Engineer: What surface does the binder cover on this target, a DNA-directed RNA polymerase sigma-70 factor from Bacteroidales?

The target sequence: MDKVQFKDFFDSYFDAIRRFVYYRCADEEVASDITQDVFMRVWEKRDRLDVANLKSLLYKIANDMTISYFRKSAVRLDFAKHAILENHTASVHDDLQFEEFKNMYILTLQDMPPTQREVFLMSREEDLKYGEIAERLGLSVKAIEKRMSAALKLLKTRLY

The starting binder, a 63-residue minibinder: MKTVSDFLADLIEIYRRYLKSGDAEKGLAELRSLMREFERAGFSEKDARKVEEAAAQVKKLIQ

Backbone model:
Amino acid sequence: MDKVQFKDFFDSYFDAIRRFVYYRCADEEVASDITQDVFMRVWEKRDRLDVANLKSLLYKIANDMTISYFRKSAVRLDFAKHAILENHTASVHDDLQFEEFKNMYILTLQDMPPTQREVFLMSREEDLKYGEIAERLGLSVKAIEKRMSAALKLLKTRLY
Amino acid sequence: MKTVSDFLADLIEIYRRYLKSGDAEKGLAELRSLMREFERAGFSEKDARKVEEAAAQVKKLIQ
């Protein structure tokens, strides 16, 4: 894969990979950093890559790097949860009830296991059907259903 | 007369009922009915944008 092909690939997939990572880490800067590292890995291995499987390889690399990040960054993740409370206080409106609901929703997403959160957000933010999520993650539809059920149960516990 | 805050509270309750029932079709129907009521109420453009944005967020959460 040459520089022109790589640039086209990067432009086509960067935002999709960043969203995928963001669903797991809930931090835009971390998501951008990890995504850049994903594409750097693709460039490093460009002469050995199977172009036919490149999309699925991207998501595999992104998943592996995100898991590695979480193992190294457990303390930072907890700190980021507390930092998001600032968005709640920055919205000074007479609609405090709805802003509190949104903040509880965001905090619940952050407490959610990353494997449940990514499935939930792919369904709700990208409007992906469970079969599409299963294909992207290399999992069975039943595994996606189980993760989605667990995510909704946590939301019910925290928001009901 | 229903206020913007009343409509926002109703949106929260639609989502809470969905979480309890698991019935996305009913939740989306309740949302559509609420937003038709909101449109008839004739709020300012600023207030309408606020409620419409909240409704879009709730709609994404119900599937």

Analyst: A mostly helical surface, where the target's Phe98, Phe101, Tyr105, Leu155 and Leu159 form a hydrophobic patch bordered by polar residues such as Asp95, Arg124, Glu125 and Lys156. The binder covers it with helices 1 and 3. Every structure and binding outcome here is predicted by a model rather than measured.

Engineer: Each mutant is compared with the parent, the best binder so far. What happens with L19D, A54V and Q57E?

Analyst: The modelled interaction gets much weaker, and the mutant has no reliable placement. The parent's Leu19, on helix 1, rests against target Leu155, Lys156 and Leu159, while on helix 3, Ala54 meets target Phe98 and Gln57 grazes Phe98 and Lys102. A charge beside leucines is plausibly costly, but any of the changes could contribute.

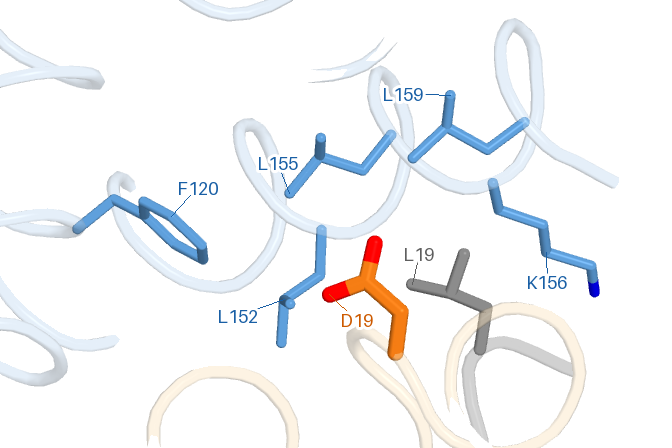
L19D overlaid on the parent's pose near target Leu155, Lys156 and Leu159, with the old side chain gray, the new one orange and target residues blue. These views use one predicted model apiece and draw its polar contacts as dashes; the discussion ignores those that don't recur across predictions.

Engineer: And V4R, L19Y and Q63H?

Analyst: That set is computed to be strongly unfavorable, leaving the pose uncertain. The parent's Val4 has no lasting target contact, and its terminal Gln63 leans on target Arg124. Tyrosine may fit poorly in Leu19's place, though it isn't tested alone.

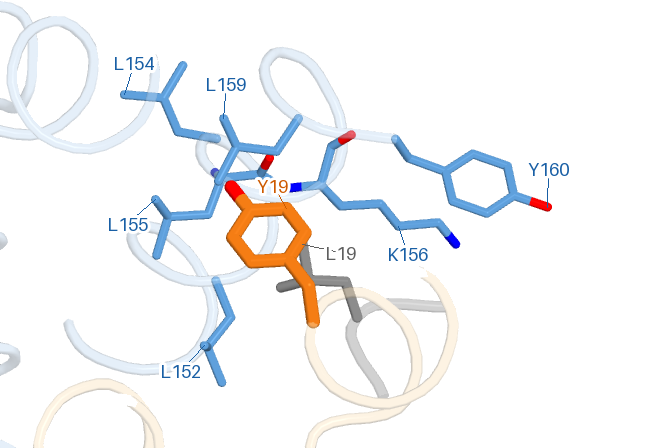
L19Y overlaid on the parent's pose near target Leu155, Lys156 and Leu159.

Engineer: What about L19M, K20R and L61W?

Analyst: The modelled interaction gets weaker, with no dependable pose. The parent's Lys20 hydrogen-bonds to target Tyr160, and its Leu61, on helix 3, nestles against target Tyr105 and Phe120. The first two changes are conservative, so tryptophan's bulk is a reasonable but unconfirmed suspect.

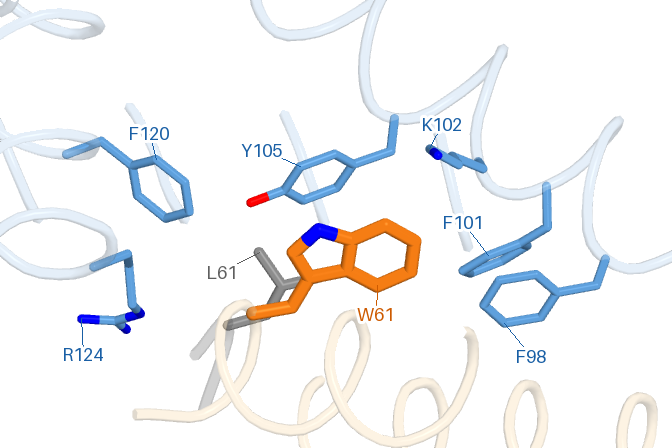
L61W among target Phe101, Tyr105, Phe120 and Arg124.

Engineer: How does L19Y fare with A54N?

Analyst: The pair is computed to be very unfavorable, and no clear pose emerges. Both changes put larger, more polar side chains where the parent makes nonpolar contacts, with the target's leucines and Phe98 respectively. Either could disturb the fit.

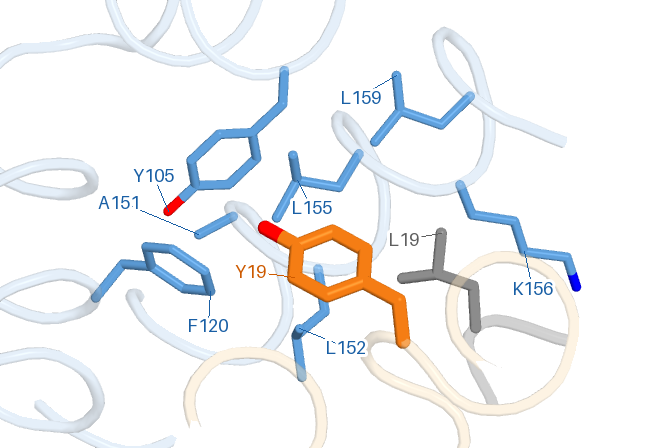
L19Y overlaid on the parent's pose beside target Leu152, Leu155 and Leu159.

Engineer: What do K60Y and L61M do?

Analyst: The modelled interaction stays about the same, so the parent is kept. Binder Tyr60 trades lysine's salt bridge with target Glu125 for a hydrogen bond, and also touches Ile84 and Arg124. Binder Met61 contacts target Phe101 instead of Phe120, keeping Tyr105 and the backbone hydrogen bond to Arg124. These exchanges appear to balance.

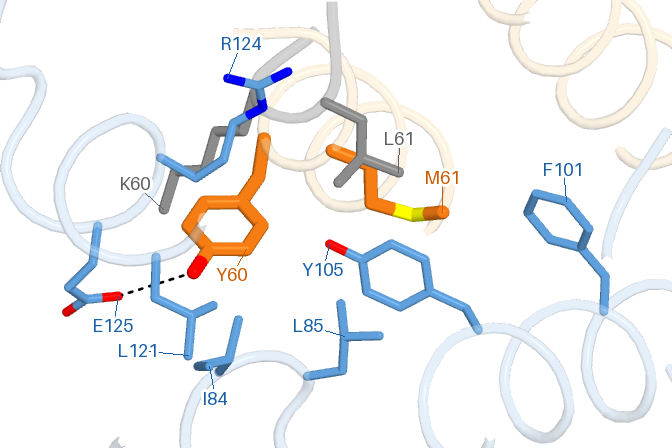
K60Y and L61M near target Phe101, Tyr105, Arg124 and Glu125.

Engineer: And R16M, K20Y and Q63L?

Analyst: Together they are computed to be highly unfavorable, and the binder's position becomes unclear. The parent's Arg16, on helix 1, hydrogen-bonds to the backbone of target Leu159, which methionine's side chain cannot do. Lys20's bond to target Tyr160 and Gln63's contact with target Arg124 are also at stake, so the cause is unresolved.

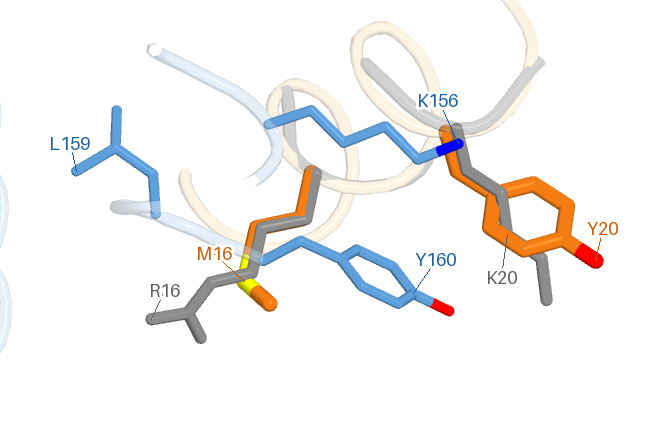
R16M and K20Y overlaid on the parent's pose near target Lys156, Leu159 and Tyr160.

Engineer: What does L19V do alone?

Analyst: The modelled interaction gets far weaker, with no trustworthy pose. Valine is still hydrophobic but shorter, so it may not reach target Leu155 and Leu159 as leucine does in this parent's orientation.

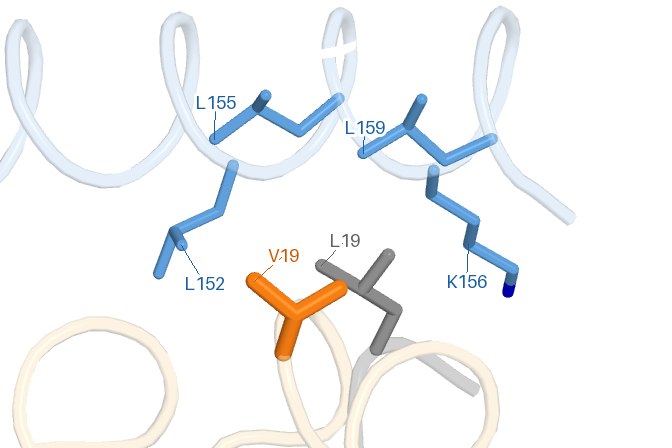
L19V overlaid on the parent's pose near target Leu155, Lys156 and Leu159.

Engineer: How about I12L with Y15H?

Analyst: This mutant is computed to be sharply unfavorable and cannot be placed with confidence. On the parent's helix 1, Ile12 lies against target Gln97, Phe98 and Phe101, and Tyr15 also meets Phe101. Different branching or a smaller, more polar ring could spoil that hydrophobic fit.

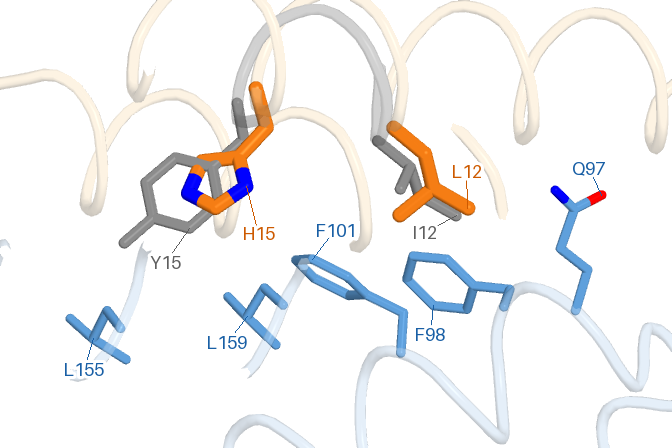
I12L and Y15H beside target Gln97, Phe98 and Phe101.

Engineer: And V4A?

Analyst: It is computed to be roughly neutral and isn't kept. Neither side chain makes a persistent target contact from this spot early in helix 1. Binder Lys20 picks up a contact with target Lys156, to no evident benefit.

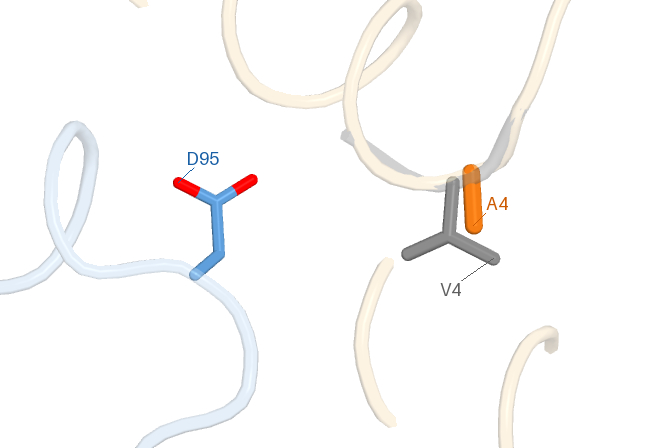
V4A with target Asp95.

Engineer: What comes of V4S, A9V and Y18R?

Analyst: The modelled interaction gets much weaker, and the pose is unresolved. The parent's Ala9 only brushes target Gln97, but its Tyr18 hydrogen-bonds to target Arg124. Arginine there would bring two positive charges together, a possible cause that this mutant doesn't isolate.

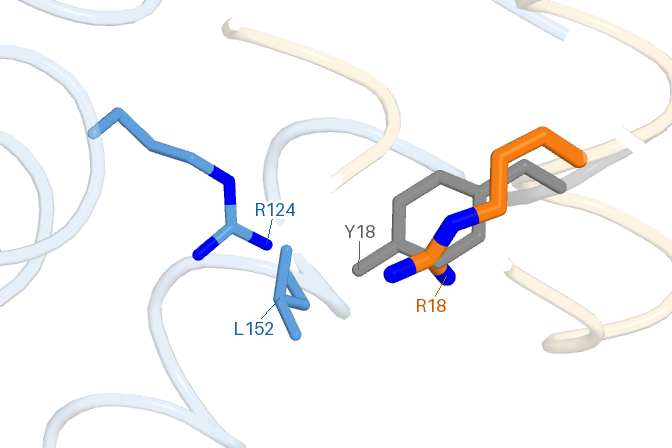
Y18R near target Arg124 and Leu152.

Engineer: What about A54F by itself?

Analyst: The change is computed to be strongly unfavorable, with no settled pose. Binder Ala54 already touches target Phe98, so there is probably too little room for a second ring.

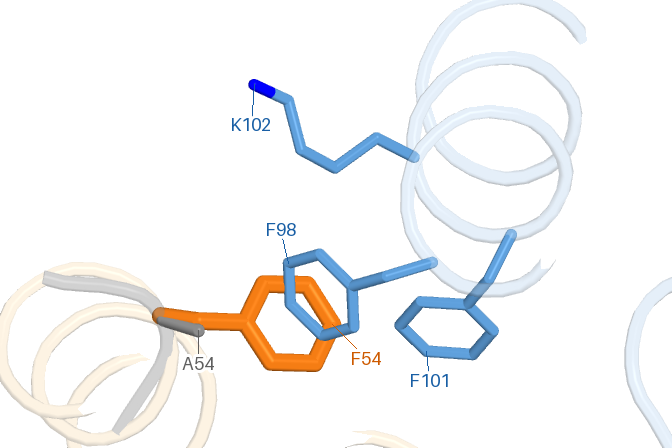
A54F overlaid on the parent's pose near target Phe98, Phe101 and Lys102.

Engineer: How do S5K and Q57L fare?

Analyst: The modelled interaction gets stronger, and this mutant becomes the parent. Where glutamine only skimmed the surface, binder Leu57 fits against target Phe98, Phe101, Lys102 and Tyr105. Binder Lys5 gives up serine's hydrogen bond to target Asp95 and just grazes Asp94, so the leucine is the likelier contributor, though neither is tested alone.

The pose also shifts. Binder Leu19 leaves target Leu155 and gains Tyr160, binder Arg16 and Tyr18 lose their hydrogen bonds, and binder Lys60 gains a backbone hydrogen bond with target Arg124.

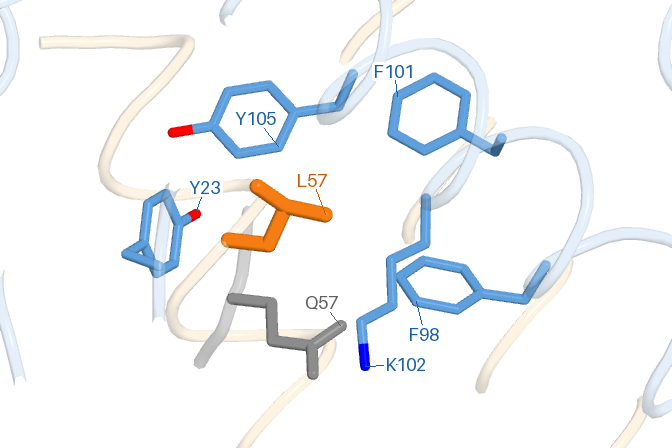
Q57L among target Phe98, Phe101, Lys102 and Tyr105.

Engineer: What does K20D do?

Analyst: It is computed to be favorable and is carried forward. In the shifted pose, binder Lys20 hardly reaches target Tyr160, whereas Asp20 lies against it and forms a hydrogen bond. A short hydrogen-bond acceptor seems to suit this edge.

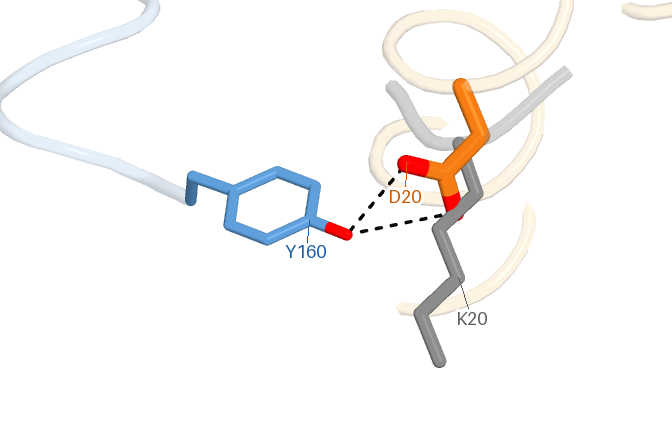
K20D beside target Tyr160.

Engineer: And L57S with K60D?

Analyst: The modelled interaction gets far weaker, leaving no credible pose. Serine lacks the nonpolar surface that binder Leu57 offers the target's aromatic rings. Aspartate replaces Lys60's salt-bridging amine with a charge likely to repel target Glu125. Both plausibly contribute.

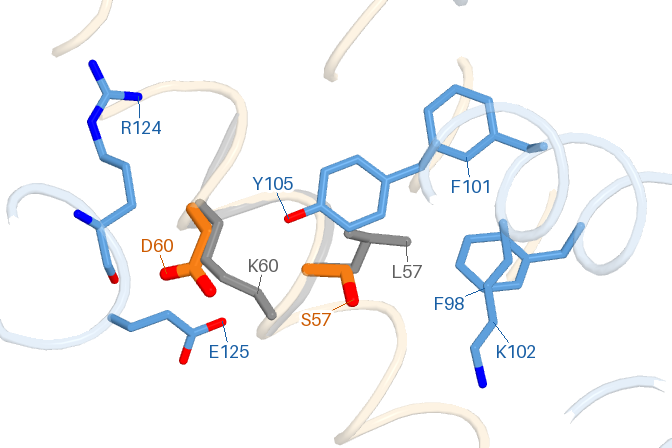
L57S and K60D overlaid on the parent's pose near target Phe98, Phe101, Tyr105 and Glu125.

Engineer: What about L8F, A9L and L19N?

Analyst: The combination is computed to be unfavorable. Binder Phe8 keeps leucine's contacts with target Asp95 and Phe98, and binder Leu9 now rests on target Gln97. But binder Asn19 and Asp20 both lose target Tyr160. That loss may outweigh the new salt bridge from Asp20 to target Lys156 and the hydrogen bond from binder Tyr15 to target Leu155's backbone.

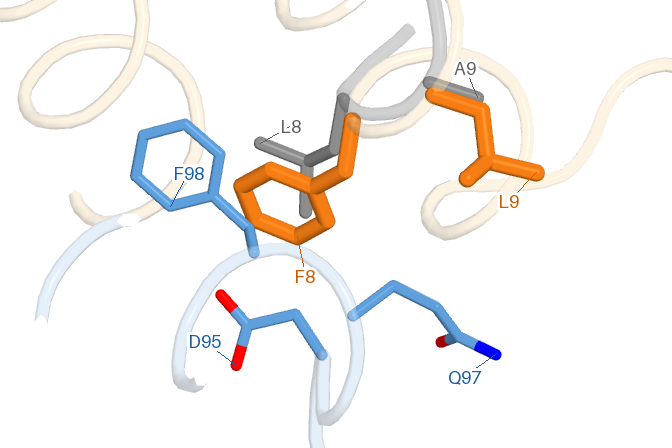
L8F and A9L beside target Asp95, Gln97 and Phe98.

Engineer: How do A56N and L61Q turn out?

Analyst: The modelled interaction gets much weaker. Binder position 56 stays clear of the target, but this parent's Leu61 sits among target Phe101, Tyr105, Leu155 and Leu159. Glutamine keeps only Tyr105 of those, hydrogen-bonding to it and Glu125. The pose shifts, and binder Leu57 loses target Phe98 while Asp20 loses its bond to target Tyr160. The new polar bonds apparently cannot replace the hydrophobic fit.

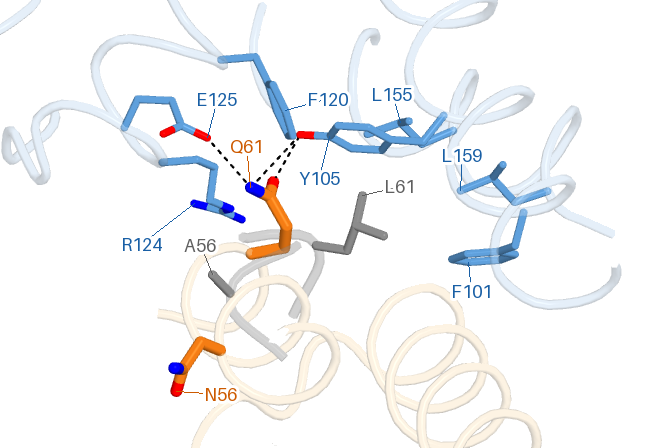
L61Q and A56N with target Phe101, Tyr105, Glu125, Leu155 and Leu159.

Engineer: And L11A, L19V and E39D?

Analyst: This set is computed to be favorable, giving a new parent. Binder Val19 keeps leucine's contacts with target Lys156 and Tyr160, while position 11 and position 39, on helix 2, have no regular target contact before or after. Binder Tyr18 gains target Lys156, and binder Glu53 gains target Phe98 and Lys102. The contacts don't reveal which change helps.

Valine's different showing from before may reflect the shifted pose, where position 19 no longer reaches target Leu155, or the accompanying changes.

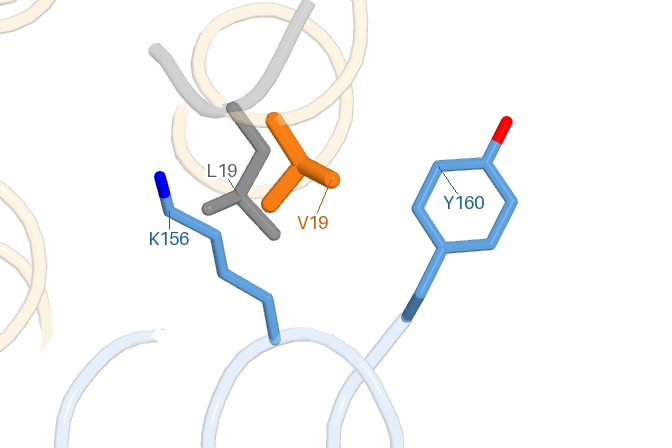
L19V beside target Lys156 and Tyr160.

Engineer: What happens with E53Y and A54L?

Analyst: They are computed to be strongly unfavorable. Binder Tyr53 adds a contact with target Ala26 but loses glutamate's salt bridge to Lys102. Binder Leu54 reaches target Phe101 as well as Phe98, yet binder Ile12, Arg16 and Tyr18 each lose a contact. Extra bulk on helix 3 may unseat helix 1.

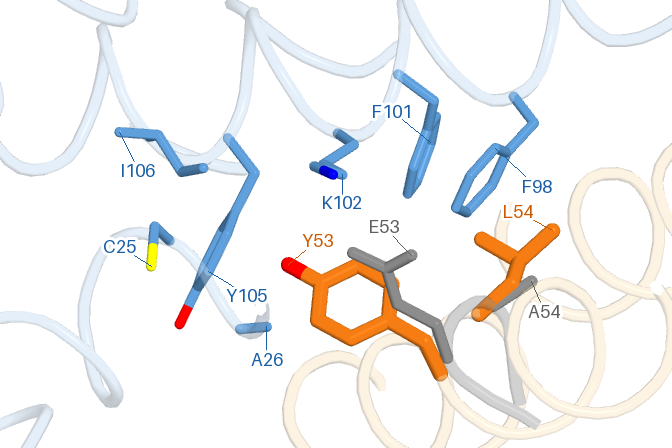
E53Y and A54L near target Ala26, Phe98, Phe101 and Lys102, with the parent overlaid on the mutant's pose.

Engineer: And E53W, A54V and K60W?

Analyst: The modelled interaction gets far weaker. The pose shifts, with binder Trp53 reaching target Tyr105 and Arg124, and binder Trp60 moving to target Phe120, Ser123, Met148 and Leu152. Binder Val54 still touches target Phe98, but the salt bridges to Lys102 and Glu125 are gone, and helix 1 loses contacts at both ends. The large rings seem not to compensate.

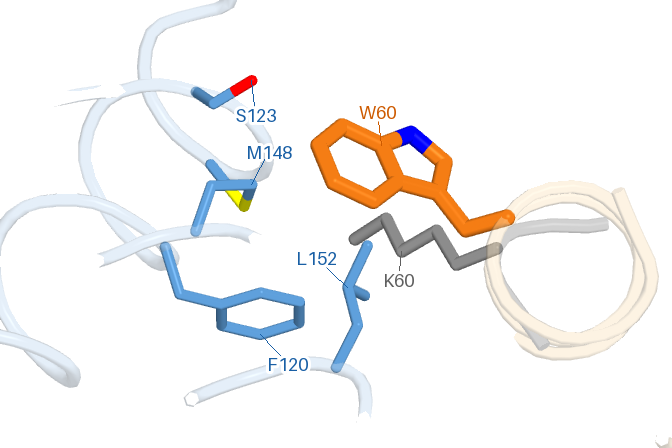
K60W near target Phe120, Ser123, Met148 and Leu152, with the parent overlaid on the mutant's pose.

Engineer: Which design is best overall?

Analyst: The one carrying S5K, L11A, L19V, K20D, E39D and Q57L. Its modelled interaction is far stronger than the starting binder's, and its interface is confidently predicted.

Its sequence: MKTVKDFLADAIEIYRRYVDSGDAEKGLAELRSLMREFDRAGFSEKDARKVEEAAALVKKLIQ

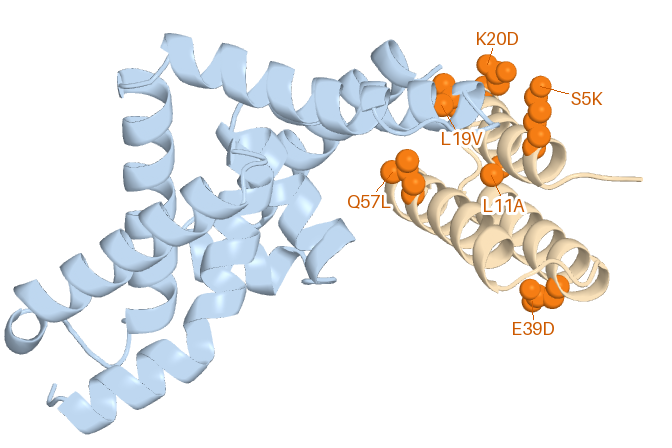
The final complex, with the target pale blue, the binder pale orange and side chains that differ from the start as orange spheres.

Engineer: So what does this target want from a binder?

Analyst: The predictions favor a closely fitted hydrophobic center, with binder Leu8, Ile12, Tyr15, Leu57 and Leu61 covering target Phe98, Phe101, Tyr105 and the neighboring leucines. Position 54 does best as a small alanine. At the rim, they favor binder Glu53 opposite target Lys102, Lys60 opposite target Glu125, and Asp20 hydrogen-bonding to target Tyr160. Position 19 suits an aliphatic residue whose size depends on the pose.

They disfavor extra bulk at binder position 54. With less certainty, because those changes come in groups, they also disfavor polar residues at 19, 57 or 61, a negative charge at 60, and large rings in place of Glu53.